# Mutational analysis of a minibinder against flagellar FliJ

The target is the flagellar FliJ protein from an unclassified Candidatus Epulonipiscium.

Target sequence: MIKFKLQSILSLRENIEKVKQRDLADAFNYEDQCKARKNDIILQQDILSKTMTEKISGNVQASQIKHYNDYSKLLEMQLEEAERALEKAHEEVLAKQQSLVEAMKDRKIFESLKETHIQEQLTLEKHAEQVLLDEVVSFKYSTEGEEE

Starting binder sequence: SAAERELRRVQGQFDEVLELLFQVNEAKAAVGPTPALQARSRGHNAELLRLWPRIVALHKQVQRERQ

In silico complex, binder last:
């Protein structure tokens, strides 16, 4: 096998890239959780809207209307909090994406060096084989010419 | 935004009418449901019914603007 002096560094860069991939996956999962939370609050707002319409149209106590109105205000506050959390989660995804891109660039530098090293080694091996072949042919003709 | 300001304004109106309805109900409990008190509570209920669909529409508009 062809030996590459910087193989330990290439292996390190590959491992760093894998860590950054896992970090990005975690950030995506968290962003999805924030989206789900926001969507759940919106669903609860829609349910409450329909419930309030029924209660106001019906024969219901003012205290119940106040309770639903207070809950509506709470849901609005919760939605604002969920929107901020989602925004922060998205910023983290973008940061992890950039970190992964940089790790990929670093790994590719050393992969390119390894490929160049492999090609140089193969070229040197072909040259050495050709020199040995030429030497064998030359010796054969030299010894055959001495026979006469 | 304009929708956010309008939402706060209309929500404030809703809250005020609801407080007035509470006061009418307290009066009914104290002195009985006179025709005047019943007319006032019907008026307040009608106003709440008018305001609520507007609040719903404004919430949806604000949500669209924030996306």
């Amino acid at each position: 096998m062809i030996k590459f002096k910087l193989q330990s560094i290439l292996s390190l860069r590959e491992n760093i890239e894998k860590v950054k991939q896992r970090d990005l996956a975690d950030a995506f999962n968290y962003e999805d959780q924030c989206k789900a939370r926001k969507n759940d609050i919106i669903l609860q707002q829609d349910i409450l809207s329909k419930t309030m319409t029924e209660k106001i149209s019906g024969n219901v106590q003012a205290s119940q209307i106040k309770h639903y109105n207070d809950y509506s205000k709470l849901l609005e506050m919760q939605l604002e909090e969920a929107e901020r959390a989602l925004e922060k989660a998205h910023e983290e995804v973008l940061a992890k994406q950039q970190s992964l891109v940089e790790a990929m660039k670093d790994r590719k530098i050393f992969e390119s060096l390894k490929e160049t090293h492999i090609q140089e080694q193969l070229t040197l091996e072909k040259h050495a084989e050709q020199v040995l072949l030429d030497e064998v042919v030359s010796f054969k003709y030299s010894t055959e010419g001495e026979e006469e | 935004s304009a929708a956010e300001r309008e939402l706060r304004r209309v929500q404030g109106q809703f809250d005020e009418v609801l407080e007035l309805l509470f006061q009418v109900n307290e009066a009914k409990a104290a002195v009985g449901p006179t025709p005047a008190l019943q007319a006032r509570s019907r008026g307040h209920n009608a106003e709440l019914l008018r305001l609520w669909p507007r609040i719903v529409a404004l919430h949806k508009q604000v949500q669209r603007e924030r996306q």

All structures and binding effects described here are predicted by computation rather than measured in a laboratory.

(1) The first variant introduces L48I and K60R into helix 2 of the starting binder, the initial reference. L48 grazes target I56 and I65, and K60 just reaches target D46. Predicted affinity is lower, and the reference stands. The variant cannot be placed reliably on the target, so contacts do not explain why these conservative mutations fare poorly.

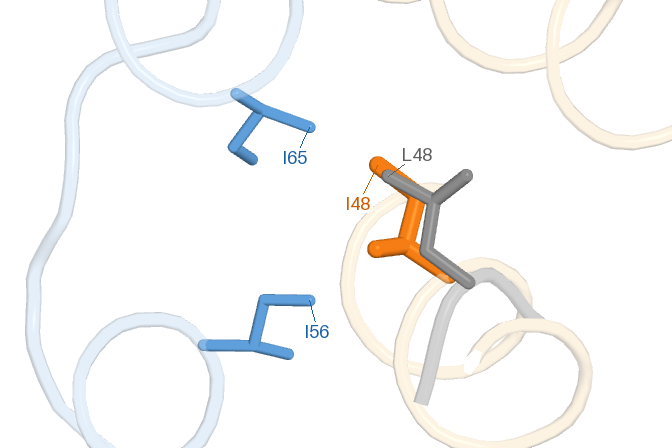
Binder mutation L48I beside target I56 and I65, with the old side chain in gray, the new one in orange and target residues in blue. The close-ups each come from a single predicted structure, whose polar contacts are dashed; the text follows the consensus of the predictions, so the two can differ.

(2) N25W is paired with Q63T. Binder N25, in helix 1, brushes target A62, while Q63, in helix 2, hydrogen-bonds to target Q45 and rests against L79. The variant underperforms by a wide margin in silico and is dropped. No dependable binding mode emerges. Threonine may be too short to reach target Q45, or tryptophan too bulky for the edge of the interface.

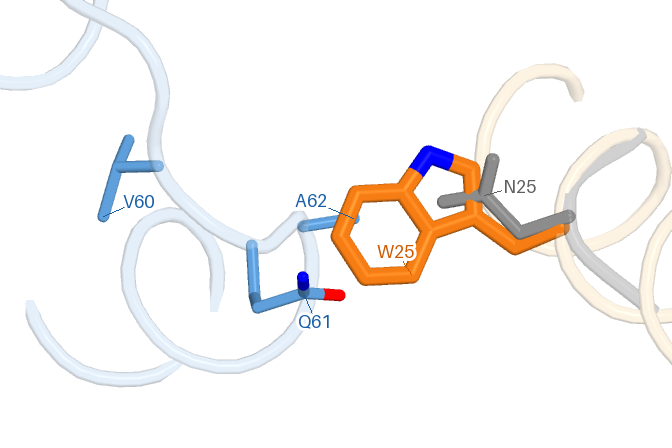
N25W, overlaid on the reference pose, with target V60, Q61 and A62.

(3) N45R and Q63R put two arginines into helix 2. Binder N45 makes only marginal contact with target I56, and Q63 engages target Q45 and L79. This variant is expected to be a stronger binder and becomes the reference, carrying both mutations forward. R45 hydrogen-bonds to the backbone of target loop residue V60, and R63 lies against target I42 and forms a salt bridge with D46. The reach of arginine plausibly makes these bonds possible, outweighing the contacts lost between binder F14 and target M52 and between binder W52 and target S49. Neither mutation can be credited alone.

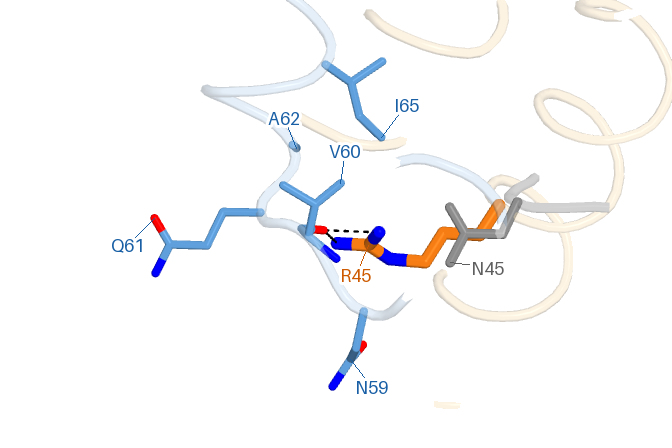
N45R with target N59, V60, Q61, A62 and I65.

(4) L21V, F22W and R66N are made together. Binder L21 touches target A62, F22 covers target A62, S63 and K66, and R66 forms salt bridges with target E76 and E83. Predicted affinity falls sharply, so the reference is kept. V21 scarcely reaches target A62, W22 retains only target S63 and K66, and N66 makes neither salt bridge. Lost charge pairing and looser packing around target A62 could both contribute.

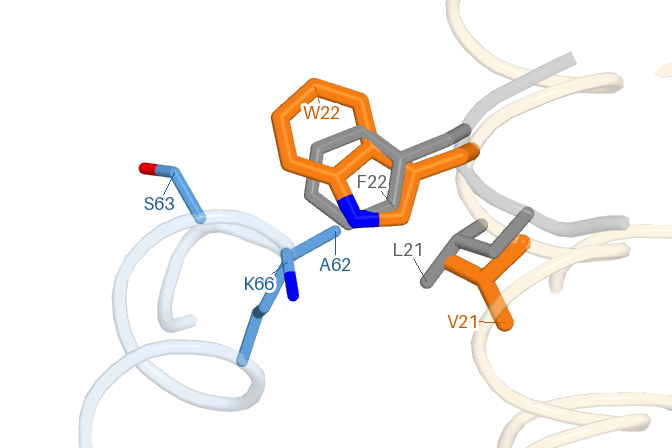
F22W and L21V with target A62, S63 and K66.

(5) L21F and R45Y place aromatic rings where the binder touches target A62 and bonds to the target V60 backbone, respectively. The result is expected to be a weaker binder and is not retained. F21 still meets target A62, while Y45 bonds to the backbone of target I56 and G58 and leans on V60 and I65. However, binder L48 loses target I65 and binder V56 loses target S49, suggesting that the rings fit at some cost to the seating of helix 2.

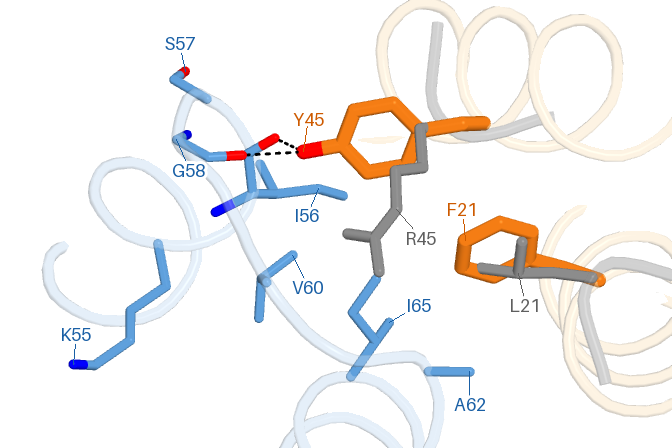
R45Y and L21F with target I56, G58, V60, A62 and I65.

(6) R45F, R63K and R66E replace three binder arginines. On the target, R45 bonds to the V60 backbone, R63 engages I42 and D46, and R66 pairs with E76 and E83. In silico the variant greatly underperforms the reference, which stays. Its bound position is uncertain. Phenylalanine has no side-chain hydrogen-bond donor, and glutamate at binder position 66 would probably be repelled by the target's acidic patch.

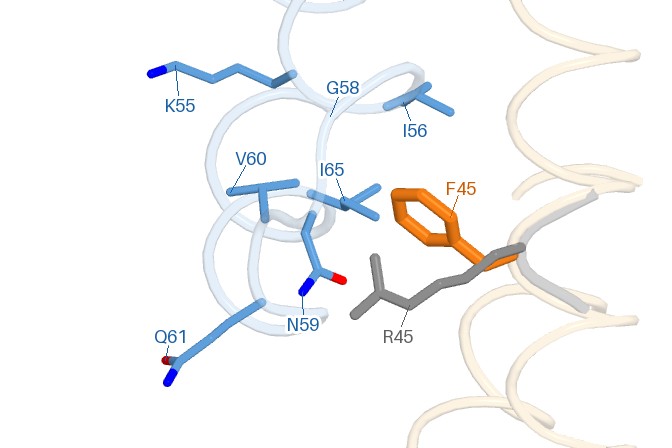
R45F, overlaid on the reference pose, with target I56, N59, V60 and I65.

(7) L18V shortens a side chain that sits against target I65 and K66, and R66G removes one that pairs with target E76 and E83. Predicted affinity is lower, and neither mutation is kept. V18 holds only target K66, and G66 makes no lasting contact. Binder F22 also loses target A62, and V56 loses target S49. Reduced hydrophobic cover and the missing salt bridges are both plausible causes.

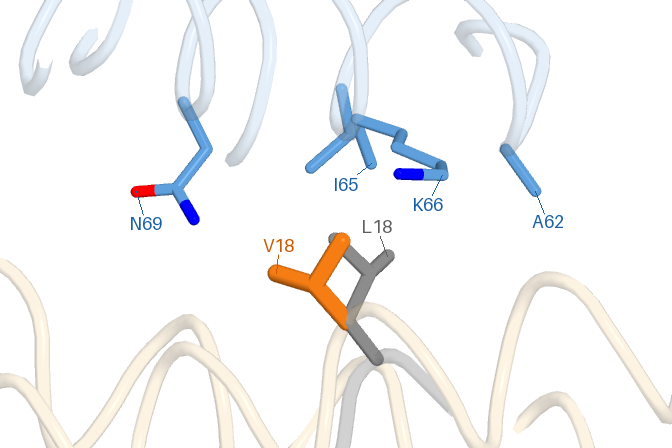
L18V with target A62, I65, K66 and N69.

(8) This variant combines L21P, F22S and L48Y. In the reference, L21 meets target A62, F22 spans target A62, S63 and K66, and L48 touches target I65. Predicted affinity is essentially unchanged, and the reference remains. P21 keeps its contact, S22 disengages, and Y48 lies against target I56 and A62. Other contacts shift, and binder R45 loses its bond to target V60. New packing by tyrosine may offset the lost phenylalanine, although proline would ordinarily strain a helix.

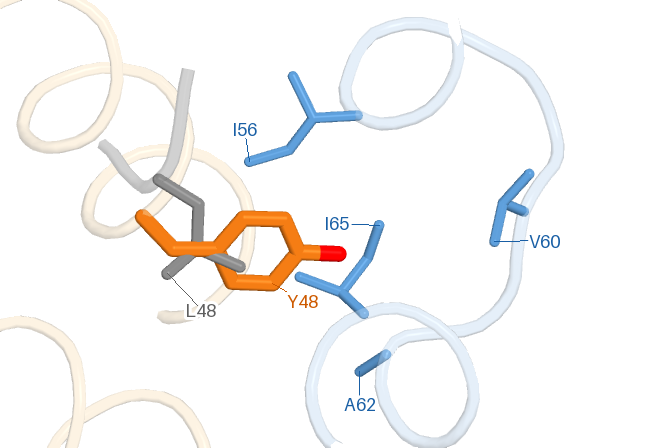
L48Y with target I56, V60, A62 and I65.

(9) L18V is combined with R45K and L49D. Binder L18 contacts target I65 and K66, R45 bonds to the target V60 backbone, and L49 rests on target I56 and S57. The variant underperforms in silico and is set aside. V18 keeps both partners here, K45 bonds instead to the target I56 backbone, and D49 is nearly out of contact. A short, charged aspartate is probably poor cover for target I56, though its effect is not isolated.

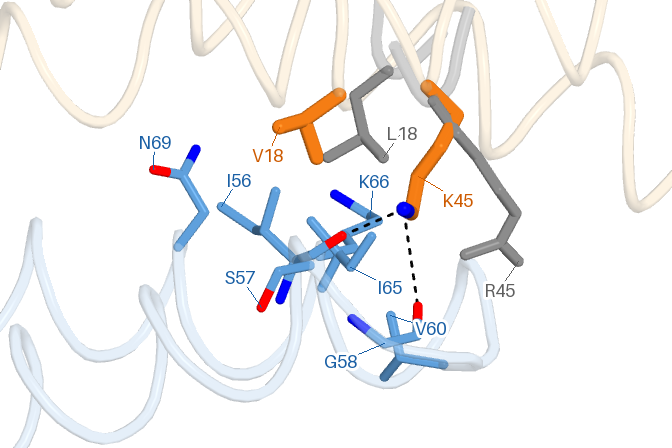
R45K and L18V with target I56, S57, V60, I65 and K66.

(10) F14Y and V56N add polarity to both helices. Binder F14 nestles against target I56, I65 and N69, and V56 touches target S49. The variant is expected to be a much weaker binder and is discarded. The modelled complex is too uncertain to assign contacts. Burying a hydroxyl or an amide without a hydrogen-bond partner is costly, which may apply at either site.

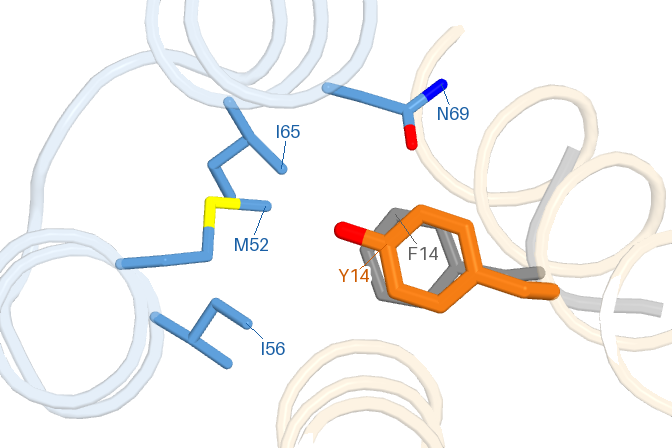
F14Y with target M52, I56, I65 and N69.

(11) L49E changes a residue lying on target I56 and S57, and R63A truncates the partner of target I42 and D46. The variant performs about as well as the reference in silico and does not replace it. E49 keeps both contacts, perhaps because glutamate has one more methylene group than aspartate. A63 leaves the interface, while binder R45 gains contacts with target I65 and the I56 backbone. The salt bridge to target D46 thus appears either dispensable or compensated.

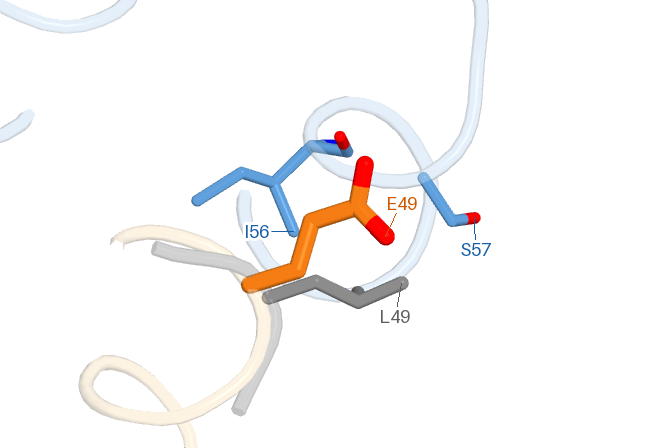
L49E with target I56 and S57.

(12) D15Q accompanies H59K. Binder D15 hydrogen-bonds to target N69 and forms a salt bridge with K73, whereas H59 only skims target S72 and E76. Predicted affinity drops, leaving the reference in place. Q15 hydrogen-bonds to target N69 and K73, and K59 bonds to target S72 and pairs with E76. These gains may not repay the lost charge pair with target K73, especially as binder Q11 also loses its contacts with target N69 and K73.

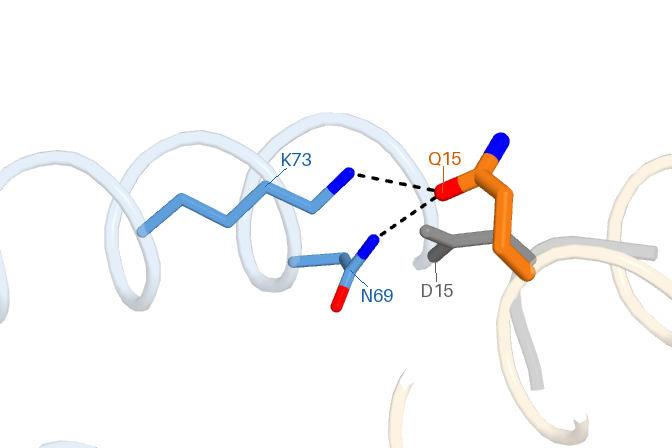
D15Q with target N69 and K73.

(13) R45T, V56N and R63L all fall in helix 2. On the target, R45 reaches the V60 backbone, V56 touches S49, and R63 engages I42 and D46. Predicted affinity is far lower, and the variant is rejected. No reliable docked arrangement is found. V56N is shared with variant 10, which casts suspicion on it, but the loss of both arginines could also be responsible.

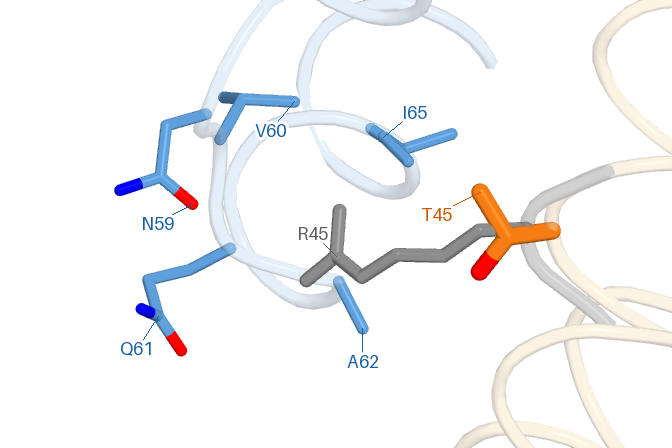
R45T with target N59, V60, Q61, A62 and I65.

(14) F14D and R63K alter the ring that meets target I56, I65 and N69 and the arginine that meets target I42 and D46. The pair underperforms severely in silico and is not carried forward. The binding geometry is unresolved. Since variant 11 tolerates even alanine at binder position 63, the likelier cause is the charge that F14D puts beside two target isoleucines.

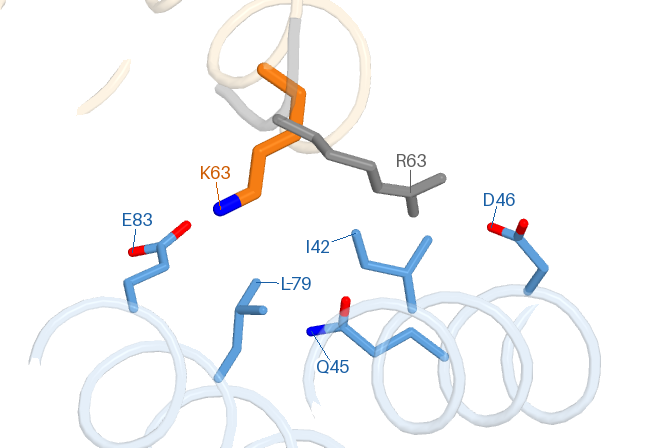
R63K, overlaid on the reference pose, with target I42, Q45, D46, L79 and E83.

(15) Q11R, N25E and K60Y are introduced together. Binder Q11 hydrogen-bonds to target N69 and lies along K73, N25 brushes target A62, and K60 has no persistent partner. The variant is expected to be a much stronger binder and becomes the reference with all three mutations. R11 keeps the glutamine's contacts and adds a hydrogen bond to target S72 and a salt bridge with E76, lying against both. E25 and Y60 only graze target A62 and D46, respectively. Binder L48, W52 and R63 gain contacts with target I56, S49 and Q45, in that order. R11 seems the main contributor, since its long, positive side chain suits this polar stretch, but it is not tested alone.

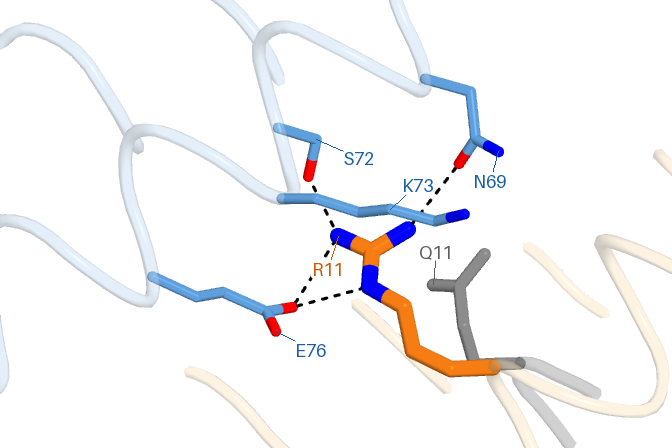
Q11R with target N69, S72, K73 and E76.

(16) The new reference receives F14Y, D15N and R45H. Binder F14 contacts target I56, I65 and N69, D15 bonds to target N69 and K73, and R45 now bonds to target N59 as well as the V60 backbone. Predicted affinity is much lower, and the reference holds. Y14 keeps only target I56, N15 loses the salt bridge, and H45 shifts from the target loop to I56. Binder R11 also loses its hydrogen bonds to target N69 and S72, suggesting that the neighbouring helix 1 contacts depend on one another.

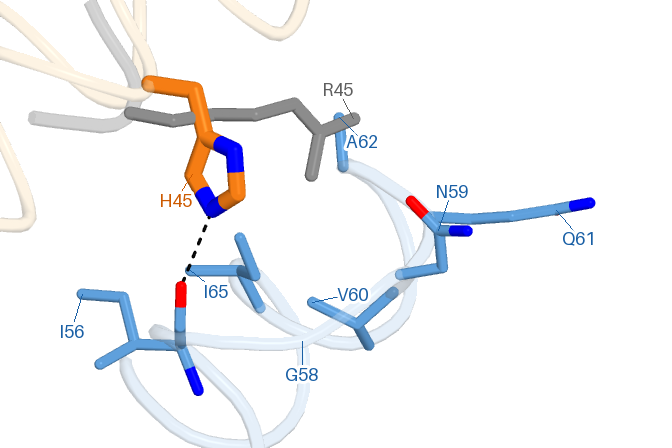
R45H with target I56, G58, N59, V60 and I65.

(17) R11H, R45F and W52F come next. Binder R11 spans target N69, S72, K73 and E76, and R45 holds target N59 and V60. W52 bonds to the target S49 backbone and lies against S49, M52, T53, I56 and S72. The variant heavily underperforms in silico and is dropped. H11 retains only target N69, F45 rests on target V60 and I65, and F52 touches target M52, T53, I56 and Y68. Neither phenylalanine can replace the lost hydrogen bonds, which probably compounds the loss of the salt bridge to target E76.

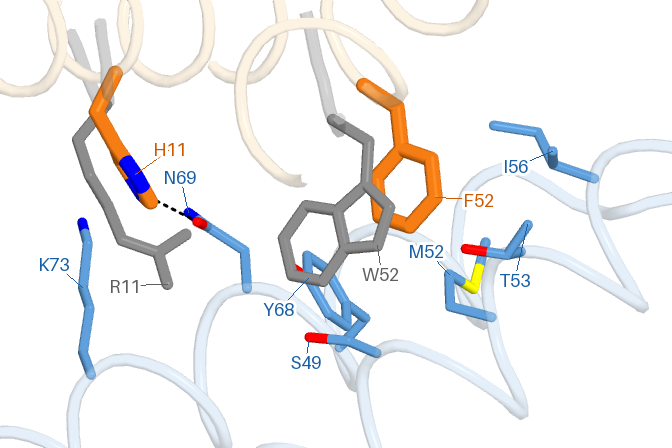
W52F and R11H with target S49, M52, T53, I56, Y68, N69 and K73.

(18) R11Q and R63Q restore two starting residues. R11 contacts target N69, S72, K73 and E76, and R63 contacts target I42, Q45 and D46. A far weaker binder is predicted, so both arginines stay. Q11 keeps only target N69 and K73, and Q63 hardly reaches target Q45 and L79. Binder E25 and Y60 evidently do not suffice without the arginines. Given the tolerance of R63A in variant 11, position 11 probably accounts for more of the loss.

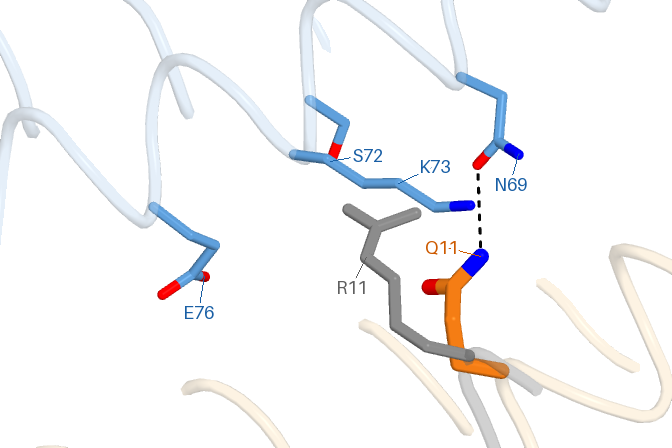
R11Q with target N69, S72, K73 and E76.

(19) L7V, L18M and E25L all lie in helix 1. Binder L7 and E25 are in glancing contact with target E76 and A62, respectively, and L18 sits against target I65 and K66. Predicted affinity declines steeply, and the reference is retained. V7 has no stable contact, M18 keeps both partners, and L25 settles on target A62. Binder L48 loses target I65, and H59 and R63 lose their contacts with target Q45, but these modest shifts do not readily explain so large a decline.

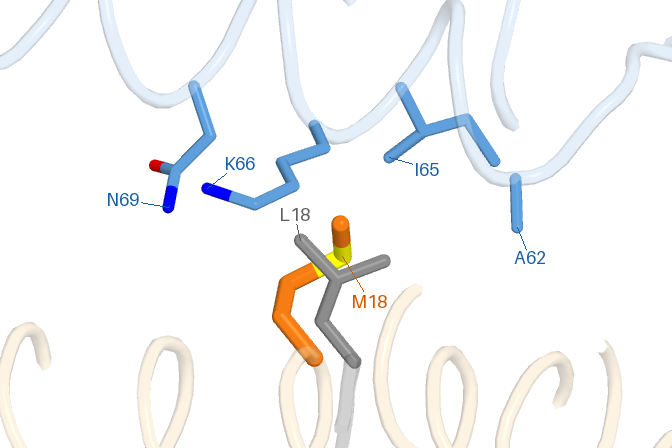
L18M with target A62, I65, K66 and N69.

The best design overall is variant 15, which carries Q11R, N25E, N45R, K60Y and Q63R. Its interface is modelled with confidence, and its predicted affinity is far higher than that of the starting binder.

Final binder sequence: SAAERELRRVRGQFDEVLELLFQVEEAKAAVGPTPALQARSRGHRAELLRLWPRIVALHYQVRRERQ

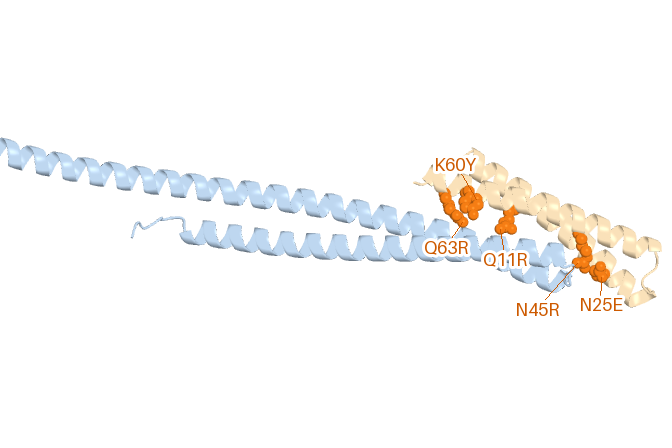
The final complex, with the target in pale blue, the binder in pale orange and side chains that differ from the start as orange spheres.

The predictions favor a binder that covers the target's hydrophobic patch around I56 and I65 and surrounds it with well-matched polar contacts. At the centre, they favor phenylalanine at binder position 14 and tryptophan at 52, which both buries surface and bonds to the target S49 backbone. Leucine at 18 and valine at 56 flank this core, with leucines at 48 and 49 adding cover. Around it, the preferred binder residues are arginine at 11 for target N69, S72 and E76, aspartate at 15 for target N69 and K73, arginine at 45 for the target loop at N59 and V60, and arginine at 66 for the acidic patch around target E83.

Arginine at binder position 63 complements target D46 but appears less essential, and positions 21, 22, 48 and 49 accept substitutions in some combinations. The predictions disfavor variants that add polarity at binder position 14 or 56, shorten the side chain at 11, 18 or 52, or remove the charge at 15 or 66. Every variant that replaces R45 also fares worse, even when the new residue finds contacts of its own. Because each variant carries several mutations, these preferences are inferences from combinations.